# Mutating a minibinder against a peptidase A2 domain-containing protein

The target was the peptidase A2 domain-containing protein from Ancylostoma duodenale.

Target sequence: MYVEAKVNQRPVSFLLDTGSDMTLLNENVWRSMGAPKLEKTNVVVKNASGSSVKIHGKLWCEFEIKGSRSEGYAYVTPHNSLLGLEWIQKNKNMSYYMRMMVAEVKADQNGNVAIEEVVP

Starting binder: MKVLFPIPEKVDDFELVKVLLEQELKRKGLKVKSIEKLEKGGRLYFEVELESLEPEKDLKTEKFIDKDGNLHYKIFADENNPFYQIHFIIRR

A model of the two together, with the target as the first chain:
């Protein structure tokens, strides 16, 4: 699922990924921005399988998603651009939604709920 | 099984919230069959069909029964982000 953002005034399409702690910026997107100087970083980013993700450096960005502006580091990588938890937490609406995930289990017409039958 | 997640009244981007919900369910090891918007009693919900409430991952879970007899079941993200839980309520 892709989220459109403005990053340092330029449009960037991110794959939304709540499984990533950090926001990643694809190296070709970074080059299209004029290859601004990267800060050194010792941050280790791991993918879903636990493998380390190659990181060239970090970039301080102003970013805007759906009219909400904030600032934070993006980590430049050969891999796809990912919108991660650090930037998601700085977005008021997305952070709010993630904290409020409470659901009622819907009973069938007979009132049965399978999880209750399995869990004594 | 089907569960109802209330959509907060001040939501202005339903598609974004739907994607966040789907990703969090998958991150908690739950298999999502479908997510559909539903209106019930004048309120909006995401009606989610799950294969099971039991996560396919080794995650922290909590169960308790409240004073009204309702079963509460919580599945937590990893220890690095404890604020992002999924909470199911099963009414007696």
């Amino acid at each position: 699922m892709y989220v459109e953002a403005k990053v340092n005034q330029r449009p960037v399409s991110f794959l939304l990924d709540t499984g990533s702690d950090m926001t990643l910026l694809n190296e070709n997107v970074w080059r299209s921005m004029g290859a601004p100087k990267l800060e050194k970083t010792n941050v280790v980013v791991k993918n879903a399988s636990g493998s380390s993700v190659k990181i060239h450096g970090k970039l301080w960005c102003e970013f805007e998603i759906k009219g909400s502006r904030s600032e934070g580091y993006a980590y430049v990588t050969p891999h796809n651009s990912l919108l991660g938890l650090e930037w998601i937490q700085k977005n008021k609406n997305m952070s709010y939604y993630m904290r409020m995930m409470v659901a009622e289990v819907k009973a069938d017409q007979n009132g049965n709920v399978a999880i209750e039958e399995v869990v004594p | 099984m089907k569960v109802l997640f209330p959509i907060p009244e001040k939501v202005d981007d339903f598609e974004l919230v739907k994607v966040l919900l789907e990703q969090e369910l998958k991150r908690k090891g739950l298999k999502v069959k479908s997510i559909e918007k539903l209106e019930k009693g004048g309120r909006l919900y995401f009606e989610v069909e799950l294969e099971s409430l039991e996560p396919e991952k080794d995650l922290k879970t909590e169960k308790f029964i409240d004073k009204d007899g309702n079963l509460h079941y919580k599945i937590f993200a990893d220890e690095n982000n404890p604020f992002y839980q999924i909470h199911f309520i099963i009414r007696r």

All structures and binding effects here came from computed models of the complex, not from measurements.

## Step 1: p.Pro6Glu and p.Leu53Phe

Together, p.Pro6Glu and p.Leu53Phe were predicted to be harmful, so the starting binder remained the baseline. Glu6, like the proline, only grazed the target, while Phe53 gained packing against target Ile115 and Val118. These contacts did not explain the setback.

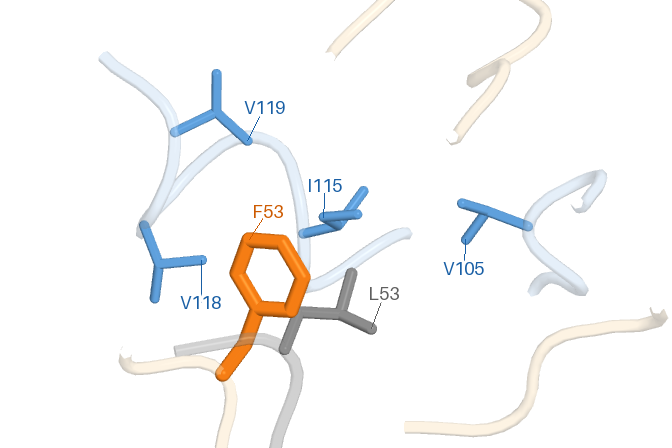
Binder p.Leu53Phe, with the old side chain gray, the new one orange, and target Val105, Ile115 and Val118 blue. Each close-up shows one of several predicted models, with close polar atoms joined by dashes; some don't hold up in repeat predictions, and the text doesn't count them.

## Step 2: p.Leu4Phe and p.Leu20Ile

The modelled interaction got weaker with p.Leu4Phe and p.Leu20Ile. Phe4 added contact with target Lys106, but Ile20, in the binder's helix, lost leucine's packing against target Tyr97 and Met98. Its β-branched shape may have fitted that patch less well.

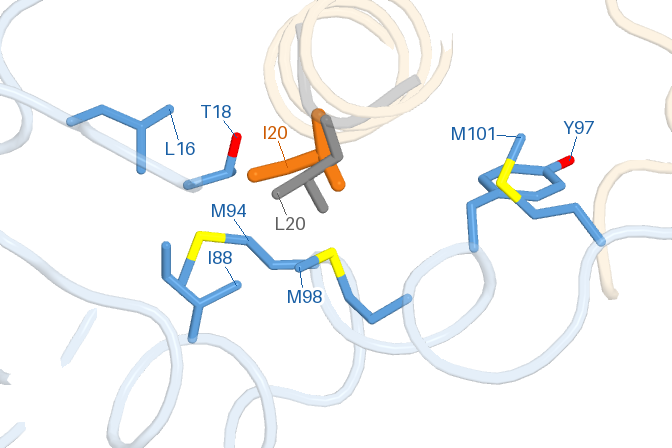
p.Leu20Ile among target Leu16, Met94, Tyr97 and Met98.

## Step 3: p.Val17Ala and p.Arg27Tyr

The helix mutations p.Val17Ala and p.Arg27Tyr were predicted to be advantageous and entered the baseline. Ala17 kept contact with target Tyr97 and added Met100, perhaps because a smaller side chain allowed a closer approach. Tyr27 lay against target Gly19, whereas arginine had met Thr18. Either mutation could have supplied the gain.

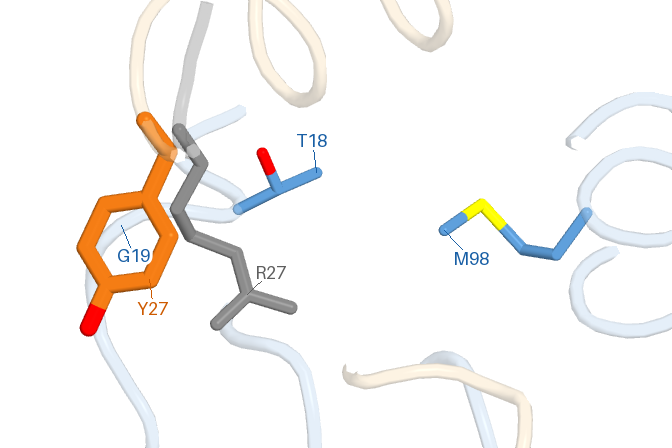
p.Arg27Tyr beside target Thr18, Gly19 and Met98.

## Step 4: p.Leu4Trp and p.Phe88Tyr

Combining p.Leu4Trp with p.Phe88Tyr was predicted to be damaging. Trp4 kept its strand's backbone hydrogen bond to target Glu104 and reached Lys106, while binder residue 88 moved from target Ala103 to Val105. Placing a hydroxyl on that nonpolar surface was one possible cost.

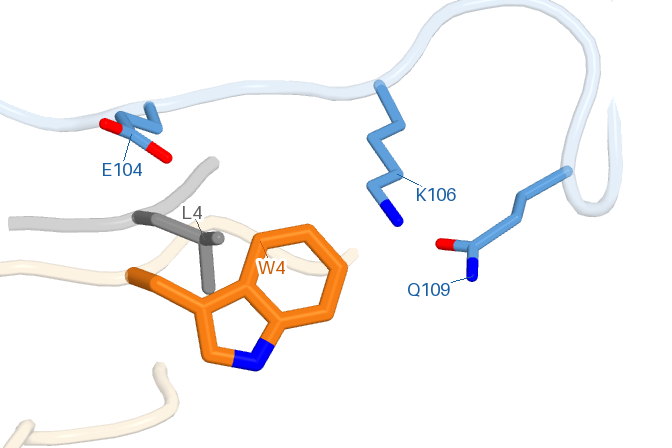
p.Leu4Trp near target Glu104, Lys106 and Gln109.

## Step 5: p.Asp12Ser and p.Leu20Phe

With p.Asp12Ser and p.Leu20Phe, the modelled interaction weakened. Ser12 lost the binder loop's hydrogen bond to target Tyr97. Phe20 touched more of the target than leucine had, but binder Phe5 came away from target Met101 and Val102, suggesting that the bulk disturbed neighbouring packing.

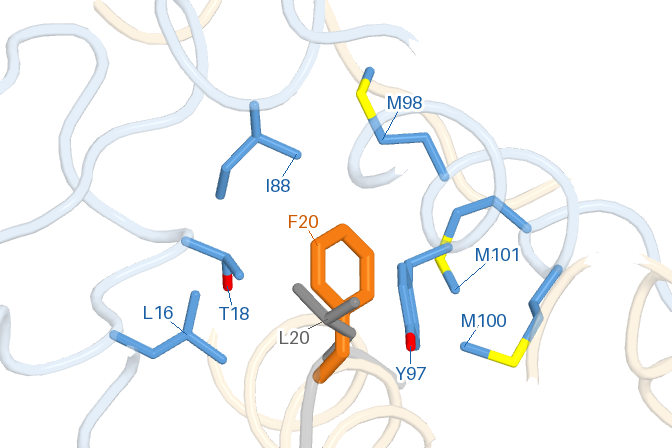
p.Leu20Phe among target Leu16, Ile88, Tyr97, Met98 and Met101.

## Step 6: p.Leu4Phe and p.Ile86His

The pair p.Leu4Phe and p.Ile86His was predicted to be very harmful. Binder residue 4 exchanged its backbone hydrogen bond to target Glu104 for packing against Ile115. His86 still only brushed target Met101, which lost its contact with binder Leu21. A polar ring may have suited that hydrophobic neighbourhood poorly.

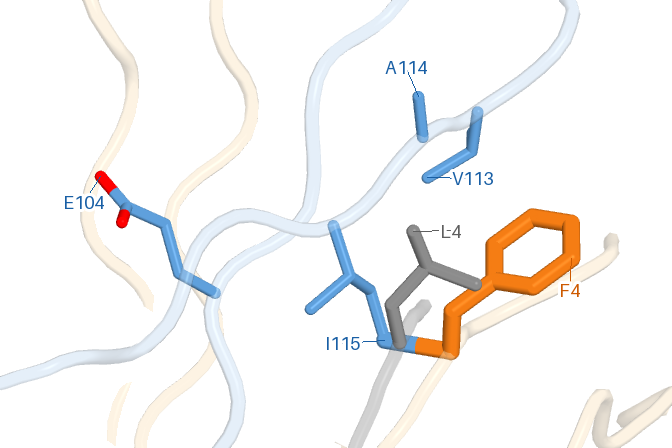
p.Leu4Phe with target Glu104, Val113 and Ile115.

## Step 7: p.Ala17Met

On its own, p.Ala17Met weakened the modelled interaction. Methionine retained target Tyr97 but lost Met100, and the preceding binder loop gave up contacts with target Tyr96 and Arg99. Position 17 probably had little room for a long side chain.

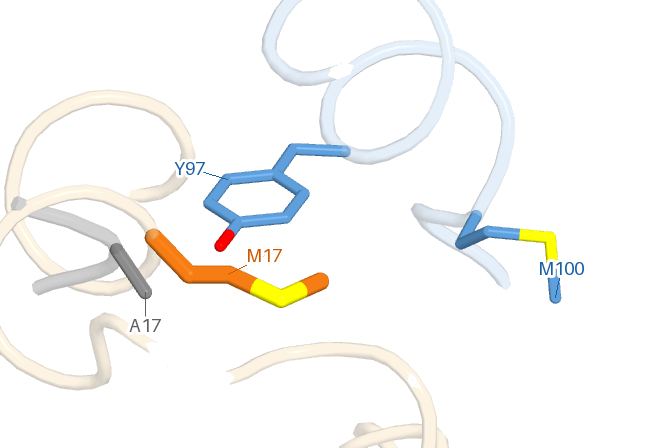
p.Ala17Met beside target Tyr97 and Met100.

## Step 8: p.Pro6Glu

Tried alone, p.Pro6Glu was predicted to be helpful and was carried forward. Both side chains merely skimmed target Met100 and Val102, but contacts appeared elsewhere, including binder Leu4 with target Lys106. The benefit was probably indirect, perhaps from freeing the first strand of proline's backbone constraint.

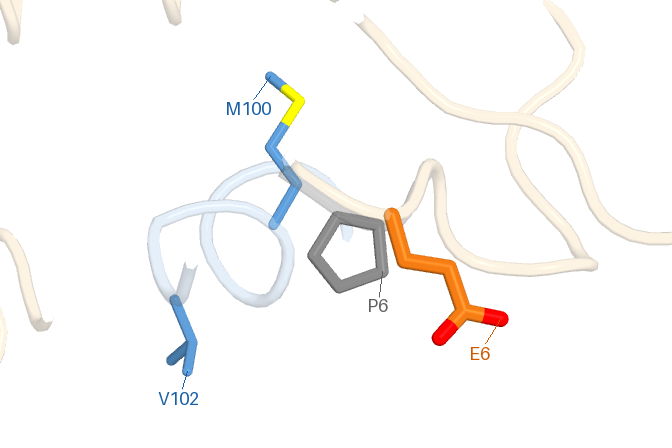
p.Pro6Glu near target Met100 and Val102.

## Step 9: p.Leu53Phe and p.Tyr84Ser

The modelled interaction got stronger with p.Leu53Phe and p.Tyr84Ser, and both loop mutations joined the baseline. Leu53 had touched target Val118, whereas Phe53 settled against the hydrophobic Val105, Val113 and Ile115. Ser84 kept contact with target Leu85, which binder Phe83 now also reached. Neither mutation was isolated, and the contrast with step 1 suggested that the surrounding sequence mattered.

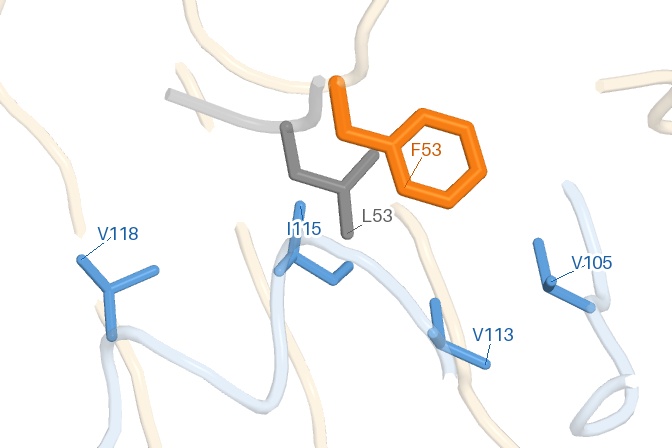
p.Leu53Phe among target Val105, Val113, Ile115 and Val118.

## Step 10: p.Glu24Arg and p.Glu54His

Introducing p.Glu24Arg and p.Glu54His was predicted to be severely damaging. In the helix, Arg24 lost glutamate's hydrogen bond to target Thr18 and its contact with Met101. His54 found a hydrogen bond to target Asp108, but the binder shifted position. The longer, oppositely charged arginine may have dislodged an anchor.

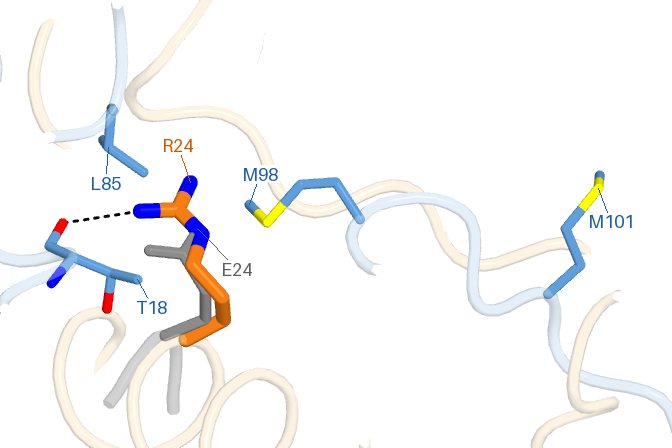
p.Glu24Arg with target Thr18, Met98 and Met101.

## Step 11: p.Phe5Gln and p.Asn81Ser

After p.Phe5Gln and p.Asn81Ser, the modelled interaction was far weaker, and the binder could not be placed reliably. Phe5 had covered target Met101, Val102 and Ala103, whereas Asn81 had been peripheral. Losing the aromatic ring was therefore the likelier cause.

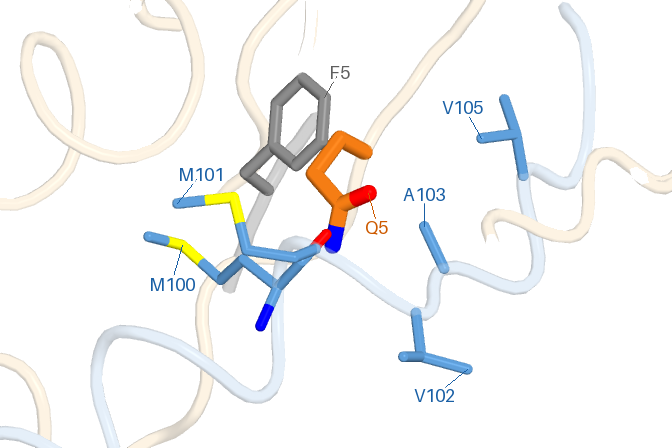
The site of p.Phe5Gln, with target Met101, Val102 and Ala103.

## Step 12: p.Val11Asn and p.Phe53Arg

The loop mutations p.Val11Asn and p.Phe53Arg were predicted to be highly harmful. Asn11 kept target Tyr97 but lost Tyr96, and Arg53 made only glancing contact where phenylalanine had packed. Both put polar groups at sites of nonpolar packing, a plausible penalty.

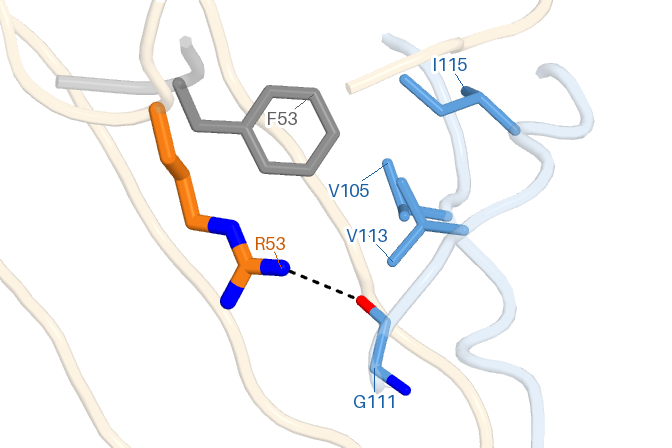
p.Phe53Arg near target Val105, Gly111, Val113 and Ile115.

## Step 13: p.Asn81Phe and p.Ile86Val

Pairing p.Asn81Phe with p.Ile86Val made the modelled interaction much weaker. Phe81 pressed against target Asp21 and Glu86, acidic partners that a hydrophobic ring probably suited poorly. The shorter Val86 also kept little of isoleucine's contact with target Met101.

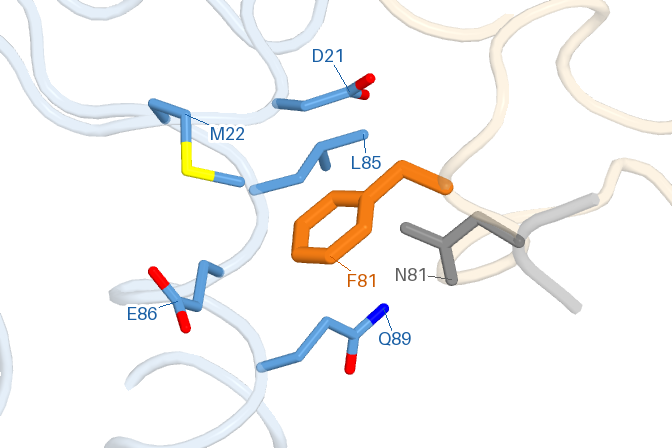
p.Asn81Phe beside target Asp21, Leu85, Glu86 and Gln89.

## Step 14: p.Ile86Phe

By itself, p.Ile86Phe was predicted to be very damaging. The ring still met target Met101, but binder Phe83 lost target Leu85 and Ile88, and binder Phe53 lost target Val105. Extra volume on this strand apparently disrupted packing elsewhere.

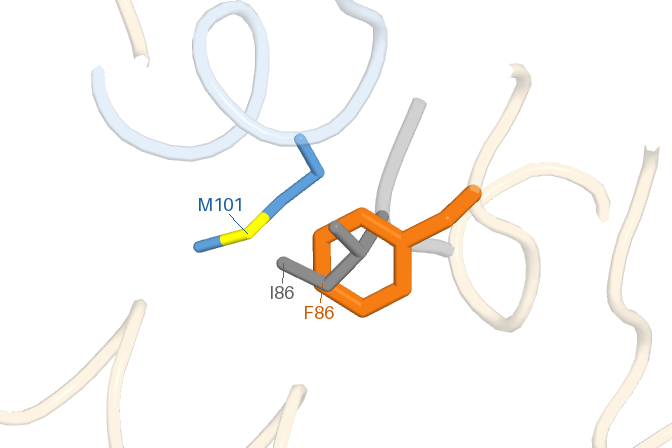
p.Ile86Phe next to target Met101.

## Step 15: p.Tyr27Asn and p.Phe83Tyr

The modelled interaction weakened sharply with p.Tyr27Asn and p.Phe83Tyr. In the baseline, Tyr27 hydrogen-bonded to target Asp17 and rested on Thr18 and Gly19; Asn27 offered only a bond to Thr18. Tyr83 kept target Gln89 but lost Leu85, Ile88, Ser95 and Met98, possibly because its hydroxyl was hard to bury.

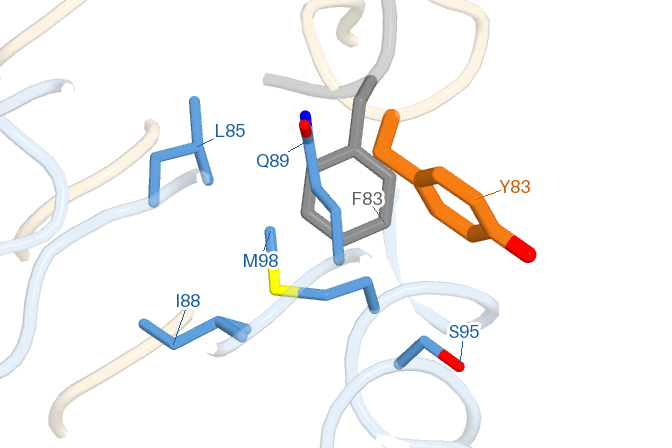
p.Phe83Tyr among target Leu85, Ile88, Gln89, Ser95 and Met98.

## Step 16: p.Tyr27Lys and p.Tyr73Gly

Together, p.Tyr27Lys and p.Tyr73Gly were predicted to be strongly harmful. Lys27 replaced tyrosine's contacts with a hydrogen bond to the backbone of target Thr18, Gly73 lost target Ile115, and the binder moved. Glycine may also have destabilized its own strand.

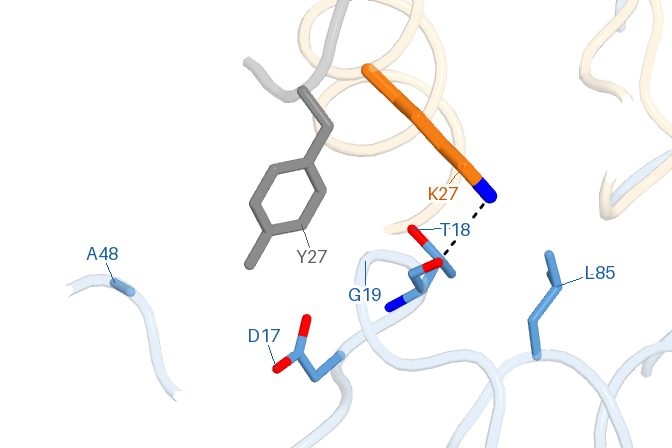
p.Tyr27Lys beside target Asp17, Thr18 and Gly19.

## Step 17: p.Glu6Lys and p.Phe53Leu

The combination of p.Glu6Lys and p.Phe53Leu was predicted to be tolerated, with no clear gain, so the baseline stood. Lys6 stayed at the fringe of the interface, where charge seemed unimportant. Leu53 lost target Val113 but kept Val105 and Ile115, apparently enough hydrophobic contact.

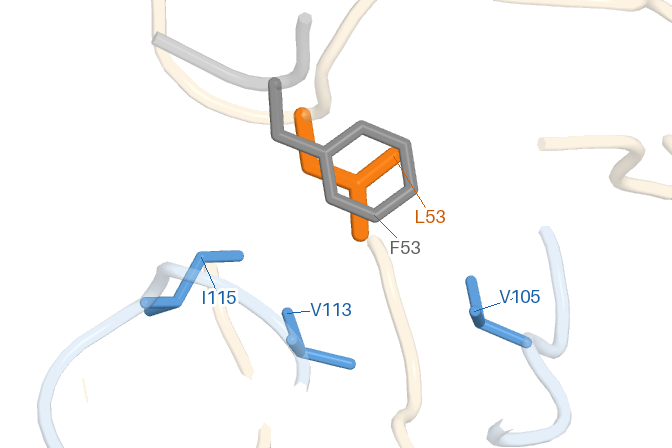
p.Phe53Leu with target Val105, Val113 and Ile115.

## Step 18: p.Glu6Met and p.Phe83Met

With p.Glu6Met and p.Phe83Met, the modelled interaction got weaker. Binder residue 6 again hardly engaged the target, while Met83 kept only target Gln89 from phenylalanine's contacts. A flexible chain probably filled that site less well than a flat ring.

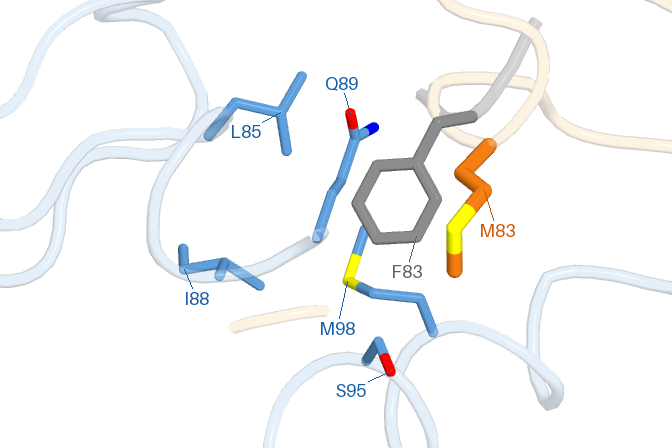
p.Phe83Met among target Leu85, Ile88, Gln89 and Met98.

## The resulting design

The best design was the step 9 baseline, carrying p.Pro6Glu, p.Val17Ala, p.Arg27Tyr, p.Leu53Phe and p.Tyr84Ser. Its modelled interaction was far stronger than the starting binder's, and its interface was predicted with confidence.

Final binder: MKVLFEIPEKVDDFELAKVLLEQELKYKGLKVKSIEKLEKGGRLYFEVELESFEPEKDLKTEKFIDKDGNLHYKIFADENNPFSQIHFIIRR

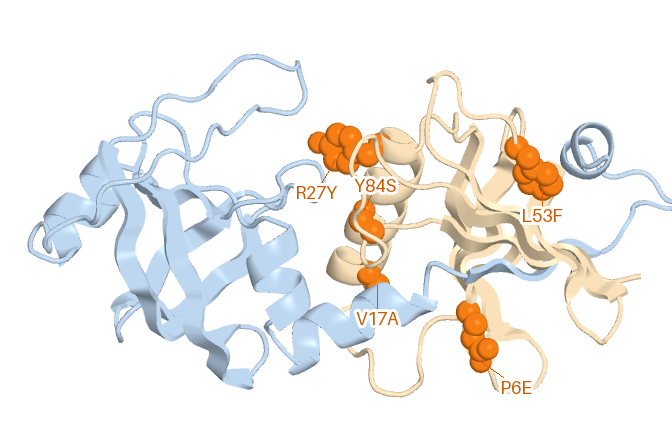
The final complex, with the target pale blue, the binder pale orange and the mutated side chains as orange spheres.

## What this target wanted from a binder

The predictions favored backbone pairing flanked by closely fitted hydrophobic side chains. Binder His87, Ile89 and Arg91 hydrogen-bonded along the target backbone from Met101 to Ala107, while binder Phe5 and Ile86 packed against target Met101. Phenylalanine suited binder position 83, against target Leu85, Ile88 and Met98, and either phenylalanine or leucine served at binder position 53.

On the binder's helix, the models favored a small residue at 17, leucine at 20, glutamate at 24 to hydrogen-bond with target Thr18, and tyrosine at 27 to reach target Asp17. Binder Val11 and Asp12 held the adjacent loop against target Tyr97. Binder position 6 accepted either charge, and glutamate there was preferred to proline.

The clearest thing to avoid was extra bulk at binder positions 17 and 86, each predicted to be harmful in isolation. Paired mutations argued, less directly, against polar replacements at 5, 11, 53 and 83, arginine at 24, aromatics at 4, and shortening Ile86.